Client: A tyrosine near the end of my target's chain stands out, with several binder side chains gathered around it. The target is 5-hydroxyisourate hydrolase from leotiomyceta: MATEKKPPITCHVLDTTIGKPGANIPVTLTLHPSSPSSTSTPQSFQSTTNSDGRVASWTPTPPPFTAPTPLETLFHQPGDQRWSLTFNTEEYFKGRGVETFFPEIEVKFVVREAQKGEHFHVPVLVGGFGYSTYRGS

The starting design is a 63-residue minibinder: MDEIERLIEAIIALAIDPDVREHARQLRGAYRTQRFSEGQKAELRRILRFLLDSVREARRRAQ

Modelled complex:
Amino acid sequence: MATEKKPPITCHVLDTTIGKPGANIPVTLTLHPSSPSSTSTPQSFQSTTNSDGRVASWTPTPPPFTAPTPLETLFHQPGDQRWSLTFNTEEYFKGRGVETFFPEIEVKFVVREAQKGEHFHVPVLVGGFGYSTYRGS
Amino acid sequence: MDEIERLIEAIIALAIDPDVREHARQLRGAYRTQRFSEGQKAELRRILRFLLDSVREARRRAQ
């Protein structure tokens, strides 16, 4: 019996200023070109953290007049990949009247060819003047 | 038990929000199995102290 398939890349935000999940934070997921000489265009996806501070699904944000490529398709392309998660924490903290040093938080990571069978979870502890991240499970 | 582990355990014990506890348990697992540089540990100590203070405050307000 198959469970509902989760995205290959997920994240979870904890707001350390209030000891609660960071809900309703806009997040961009980006697959970067494999090299500077590549003709490929960066592919991006958008989401927003839910009430648990988690991203449950991704929506492609292709350039105008370009058909979207599903995340699963991009993730399973051969070769090592450079990804980033960008958290729009400035808008989040601004909405709460909290000062922050960071206009956004970008976490870059690598998915290697041998790891394409793995799930990549990126937890982030965020405050106004510091953050910490690591690979979760 | 080092300070980071003590902070994580305190957060797990005192957090009233189940998602905060789950996040702390994930961090506990990562801390036990991954290598963290001294710089990463310094950042973790600072942010975990803030988090613990916030968890304590949330607990007081719930009384």

Consultant: That is the target's Tyr134, contacted by binder Leu27, Ala30 and Phe36. The binder's second and third helices also cover strand residues, including target Leu14 and Leu125. All structures and outcomes here are computational estimates, and none has been measured. Each mutant is made from, and compared with, the best design so far, which I call the reference.

Client: Quick sanity check on R46E with I47K: gain, loss, or wash?

Consultant: A predicted loss. In the reference's third helix, Ile47 rests against target Thr16, Leu125, Val126 and Tyr131, while Arg46 only grazes target Phe129. The mutant cannot be placed reliably. Burying lysine's charge may be costly, but neither substitution is tested alone.

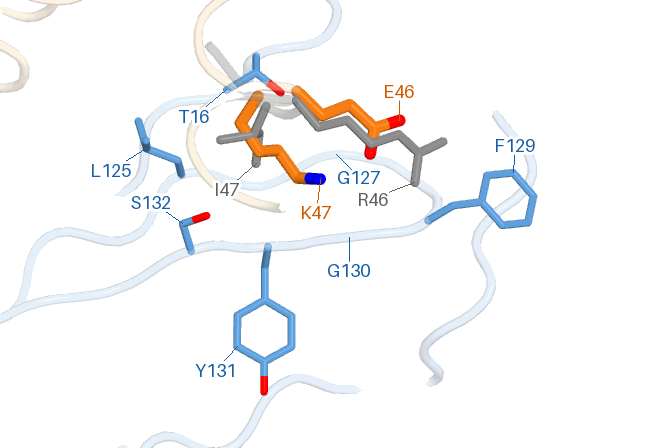
I47K and R46E near target Leu125, Phe129 and Tyr131, with old side chains gray, new ones orange and target residues blue. These views use one predicted model apiece and draw its polar contacts as dashes; the text counts only contacts that most of the models share.

Client: Does the Q26Y and L27G mutant bind the target less well than the reference?

Consultant: Yes, less well, by prediction. In the second helix, binder Gln26 skims the target's tail and Leu27 leans on target Tyr134. The mutant's position is uncertain, but glycine removes a packing side chain and tends to loosen helices, which could contribute.

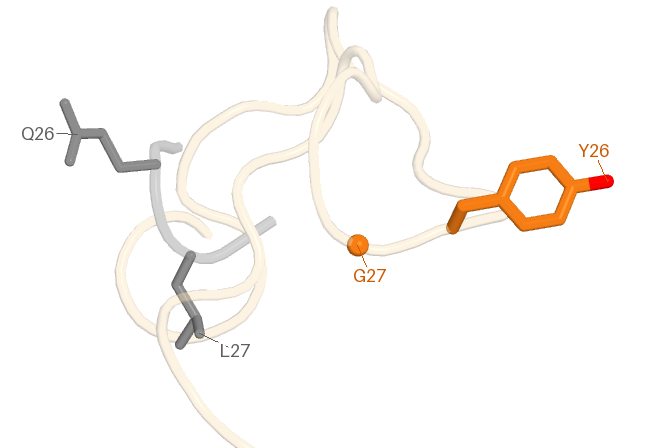
Q26Y and L27G, with the old binder overlaid on the new pose and no target residue near enough to draw.

Client: Is the R46Q mutant going to bind the target worse?

Consultant: No, it is expected to bind about equally, and the reference stays. Binder Arg46 only brushes target Phe129, and glutamine finds no lasting partner, so this side chain seems to contribute little.

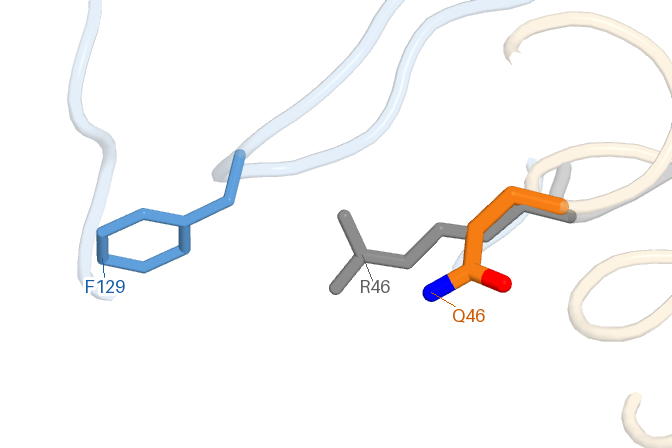
R46Q beside target Phe129.

Client: Does L44I with L51I strengthen how the binder holds onto the target?

Consultant: No, predicted binding gets weaker. On the third helix, Leu51 sits against target Leu14 and Thr16, and Leu44 lightly meets target Leu125 and Ser132. No dependable arrangement emerges for the mutant. Isoleucine branches closer to the backbone, which may fit poorly at either position.

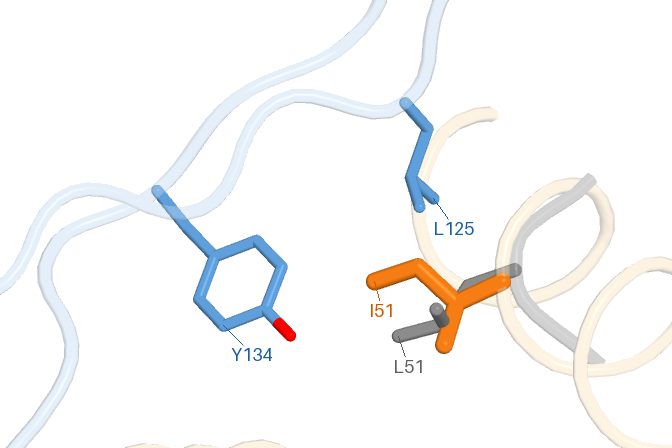
L51I with target Leu125 and Tyr134, the old binder overlaid on the new pose.

Client: Is V20M with S54E predicted to strengthen or weaken binding?

Consultant: Predicted to weaken it. Binder Val20, in the second helix, contacts target Leu14 and Lys20. Binder Ser54, in the third, hydrogen-bonds to the backbone of target Thr16 and Thr17. Longer side chains might crowd these spots, though the mutant's placement is too uncertain to tell.

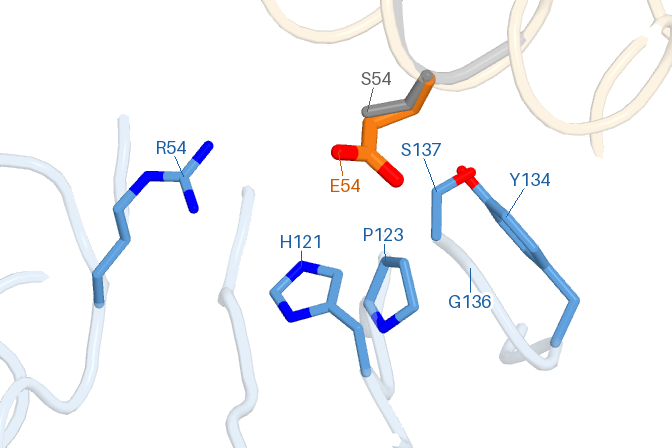
S54E with target Arg54, His121 and Tyr134, the old binder overlaid on the new pose.

Client: Quick check on Q26D: gain, loss, or wash?

Consultant: A large predicted gain, making this the reference. Where binder Gln26 hardly engages the tail, Asp26 nestles against target Gly136 and hydrogen-bonds to both the backbone and side chain of target Ser137. A short carboxylate appears well placed to accept those bonds. Binder Ser54 also shifts a backbone partner from target Thr17 to Gly19.

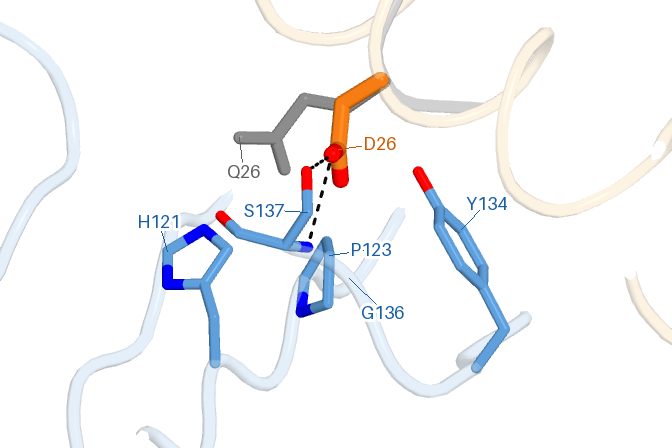
Q26D beside target Tyr134, Gly136 and Ser137.

Client: Does the V20L and D26E mutant bind less well than the reference?

Consultant: Yes, less well in the prediction. Binder Glu26 trades the Ser137 bonds for a salt bridge with target Arg54. Binder Leu20 keeps target Leu14 but exchanges Lys20 for Gly19. Binder His23 also leaves target Pro123, Leu125 and Tyr134 for Asp52 and Arg54. Glutamate may be too long for the tail, although the leucine could share responsibility.

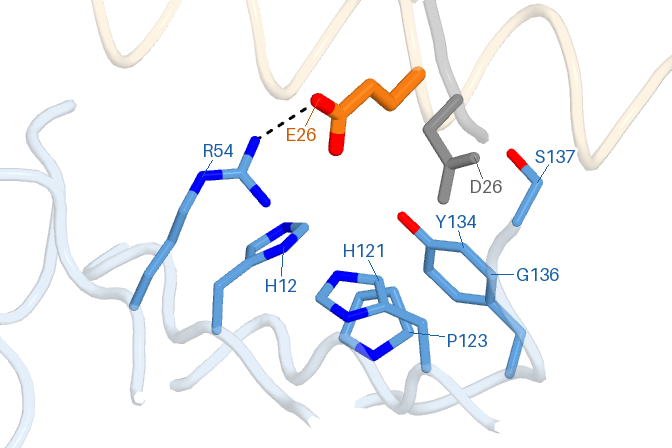
D26E with target Arg54, Gly136 and Ser137.

Client: Is the L51N mutant going to bind worse?

Consultant: Yes, it is predicted to be far worse, with no trustworthy bound arrangement. Binder Leu51 covers target Leu14 and Thr16 in the starting design. Asparagine puts a polar amide on that largely nonpolar patch, probably shedding water without finding good hydrogen-bond partners.

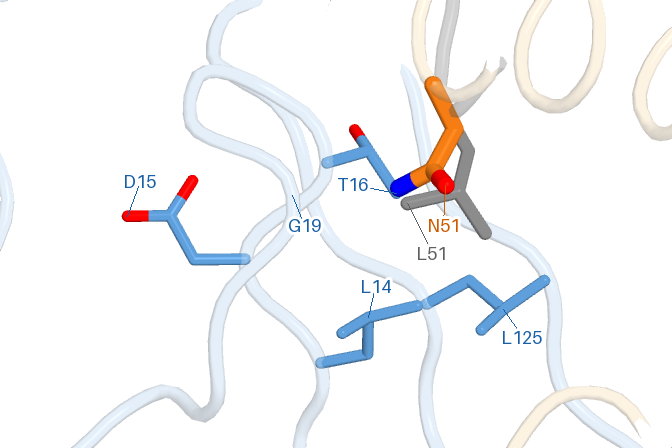
L51N near target Leu14, Thr16 and Leu125.

Client: Does S54L strengthen the binder's hold?

Consultant: No, computed binding gets much weaker. Binder Leu54 still touches target Ile18, but lacks the hydroxyl that bonds to the backbone of target Thr16 and Gly19. Binder Asp17 and Val20 lose packing too, while Asp19 and Phe50 gain some. This target loop seems to prefer a small polar partner.

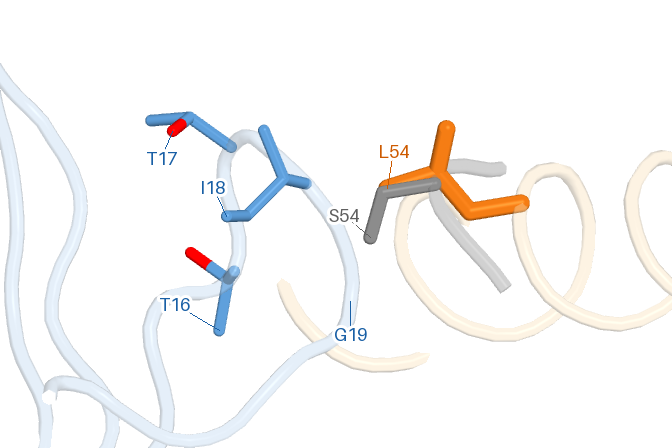
S54L beside target Thr16, Thr17, Ile18 and Gly19.

Client: Is E43Q with I47D predicted to strengthen or weaken binding?

Consultant: Predicted to strengthen it greatly, and both substitutions enter the reference. Binder Asp47 gives up target Thr16, keeps Leu125 and Tyr131, and adds hydrogen bonds to the backbone and side chain of target Ser132. Binder Gln43 grazes that strand, where Glu43 has no steady partner, and binder Leu48 gains target Leu125. The new bonds plausibly help, since this seemingly greasy spot offers polar groups too, but the credit belongs to the pair.

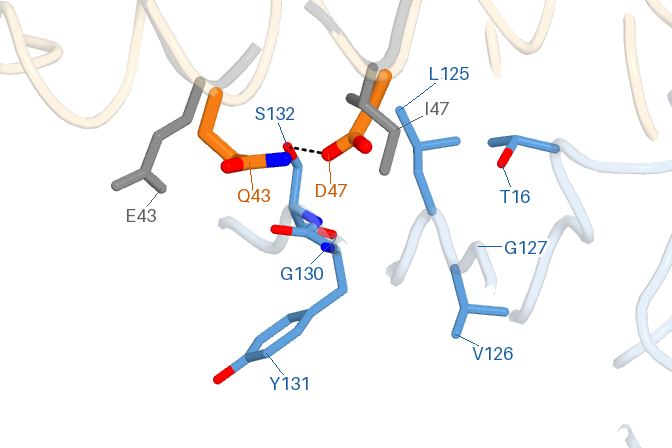
I47D and E43Q near target Leu125, Tyr131 and Ser132.

Client: Quick sanity check on L44V: gain, loss, or wash?

Consultant: A computed loss. Binder Val44 still brushes target Ser132 but no longer reaches Leu125. Binder Leu48 loses that leucine as well, although binder Leu51 gains target Leu14. The longer Leu44 may help by supporting its neighbors' packing.

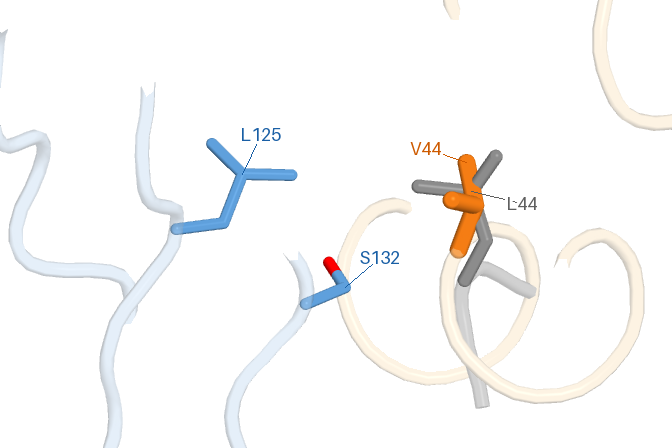
L44V with target Leu125 and Ser132.

Client: Does the D26S and Q43L mutant bind less well than the reference?

Consultant: Yes, far less well, as modelled. Binder Ser26 just reaches target Ser137, without aspartate's hydrogen bonds or its contact with Gly136. Binder Leu43 stays peripheral, and binder His23 and Leu48 both lose target Leu125. Releasing the tail is a likely cause, though it is not isolated here.

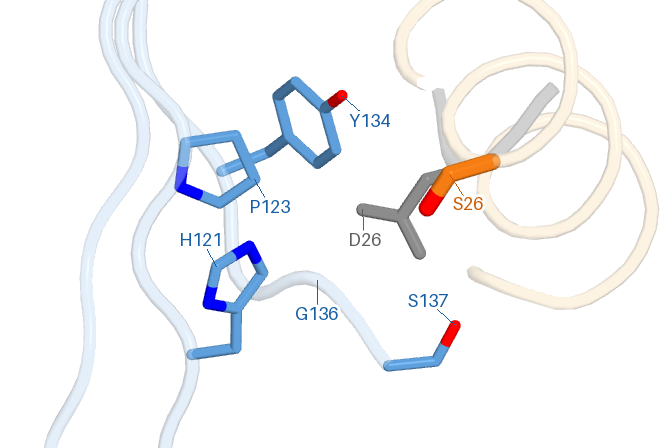
D26S near target Gly136 and Ser137.

Client: Is the D26Q mutant going to bind worse?

Consultant: Yes, predicted binding is worse. Binder Gln26 keeps the bond to target Ser137's backbone, but loses its side chain and Gly136. New bonds from the binder backbone to target Tyr134 come alongside lost contacts with target His12 and Leu125. The longer, neutral amide looks like only a partial substitute for aspartate.

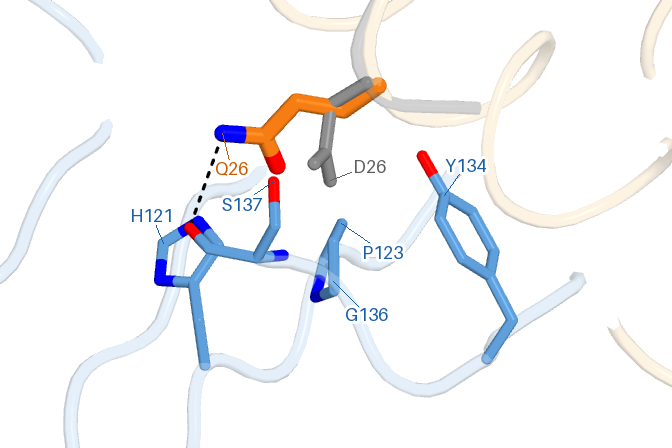
D26Q beside target Tyr134, Gly136 and Ser137.

Client: Does Q43D strengthen how the binder holds on?

Consultant: No, modelled binding gets weaker. The contacts don't explain it: in place of glutamine's light touch, binder Asp43 bonds through its backbone to target Ser132, and binder Arg46 gains target Gly130 and Tyr131. Repulsion from binder Asp47, one helical turn away, is a possibility.

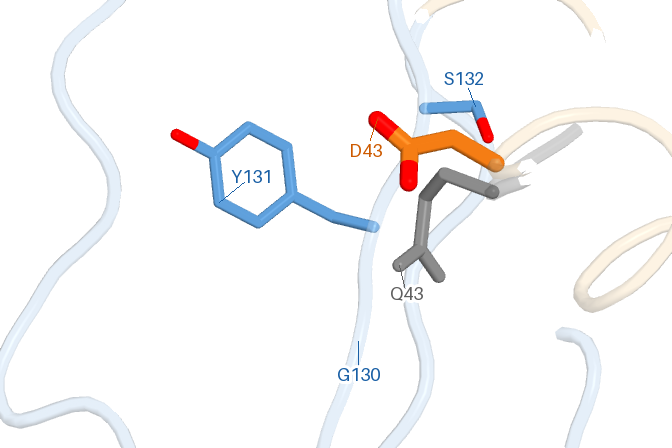
Q43D beside target Gly130, Tyr131 and Ser132.

Client: Is V20E with Q34W predicted to strengthen or weaken binding?

Consultant: Predicted to weaken it greatly. In the binder's loop, Trp34 keeps glutamine's bond to the backbone of target Arg135 and adds packing there. Binder Glu20 meets target Leu14 and Gly19 instead of Leu14 and Lys20, and binder Ser54 loses its bond to that glycine. A charge against leucine is a reasonable suspect, but the tryptophan cannot be cleared.

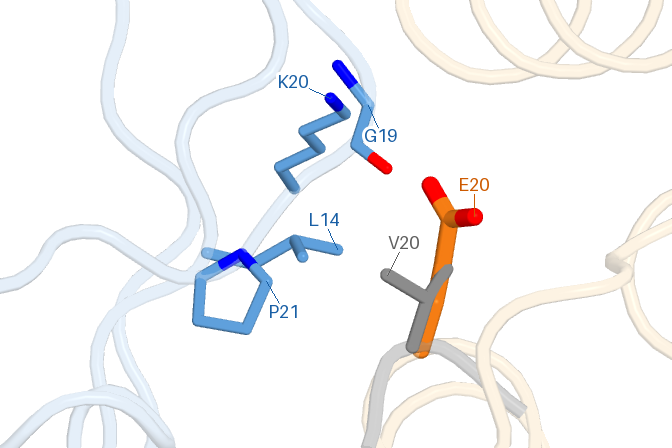
V20E near target Leu14, Gly19, Lys20 and Pro21.

Client: Quick check on H23G with A58L: gain, loss, or wash?

Consultant: A predicted gain, and the pair joins the reference. Binder Ala58 only skims target Ile18, whereas Leu58 lies against target Lys20, extending the third helix's footprint. Binder Gly23 gives up histidine's bonds to target His12 and Tyr134 and its packing across the strands, and binder Val20 loses target Leu14. Leucine may outweigh those losses, or histidine may be costly to bury; the contacts cannot settle which.

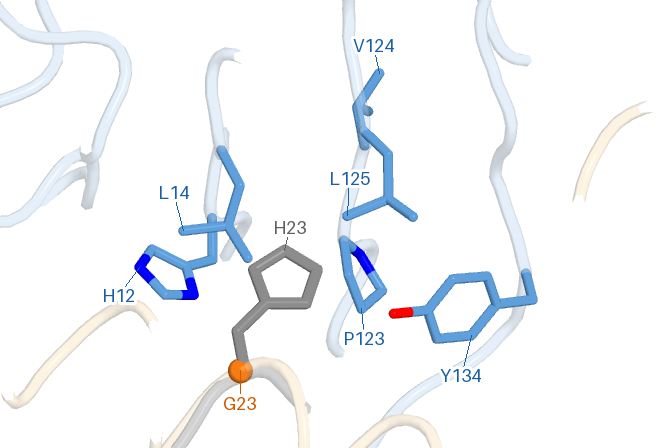
H23G with target His12, Leu14, Pro123, Leu125 and Tyr134.

Client: Does the D19G and F36A mutant bind less well than the reference?

Consultant: Yes, far less well, by prediction. Binder Asp19, in the second helix, forms a salt bridge with target Arg54 despite lying near the like-charged Asp52. With glycine there, binder Asp26 takes over that arginine and abandons target Gly136 and Ser137. Binder Ala36 still meets target Tyr134, with a much smaller side chain. Asp19 may leave Asp26 free for the tail, though losing the phenylalanine ring could also matter.

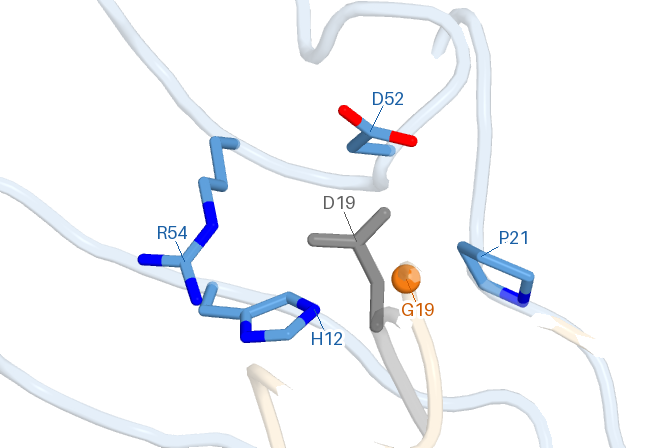
D19G near target Pro21, Asp52 and Arg54.

Client: Which design comes out best overall?

Consultant: The one carrying H23G, Q26D, E43Q, I47D and A58L. Its interface is confidently modelled, and its predicted binding is far better than the starting design's: MDEIERLIEAIIALAIDPDVREGARDLRGAYRTQRFSEGQKAQLRRDLRFLLDSVRELRRRAQ

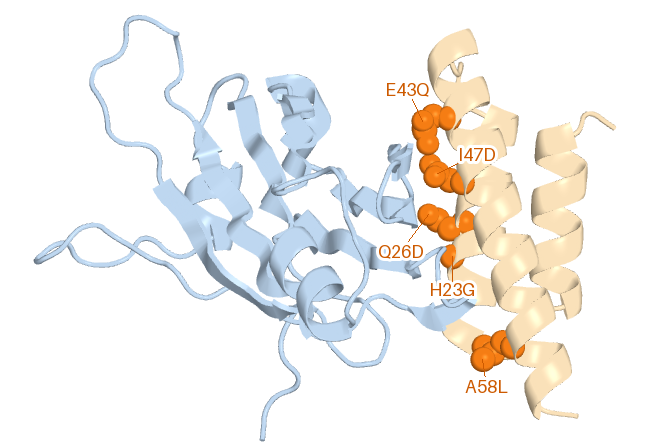
The final complex, with the target pale blue, the binder pale orange and side chains that differ from the start as orange spheres.

Client: So what does this target want from a binder?

Consultant: The predictions favor short polar side chains that reach the target's backbone: binder Asp26 at target Ser137, binder Ser54 at target Thr16 and Gly19, and binder Asp47 at target Ser132. Single substitutions support the first two, while Asp47 is supported together with a neutral Gln43.

Around these, they favor nonpolar packing. Binder Leu51 covers target Thr16, binder Leu44 and Leu48 lie by target Leu125, and binder Val20 and Leu58 meet target Lys20, with Leu58 assessed only alongside Gly23. Binder Leu27, Ala30 and Phe36 stay around target Tyr134, and binder Asp19 pairs with target Arg54, though none of these is tested alone.

On the binder, the predictions argue against glutamine at 26, aspartate at 43, valine at 44, asparagine at 51 and leucine at 54. Paired substitutions also cast doubt on lysine at 47, glutamate or serine at 26, and anything longer than valine at 20.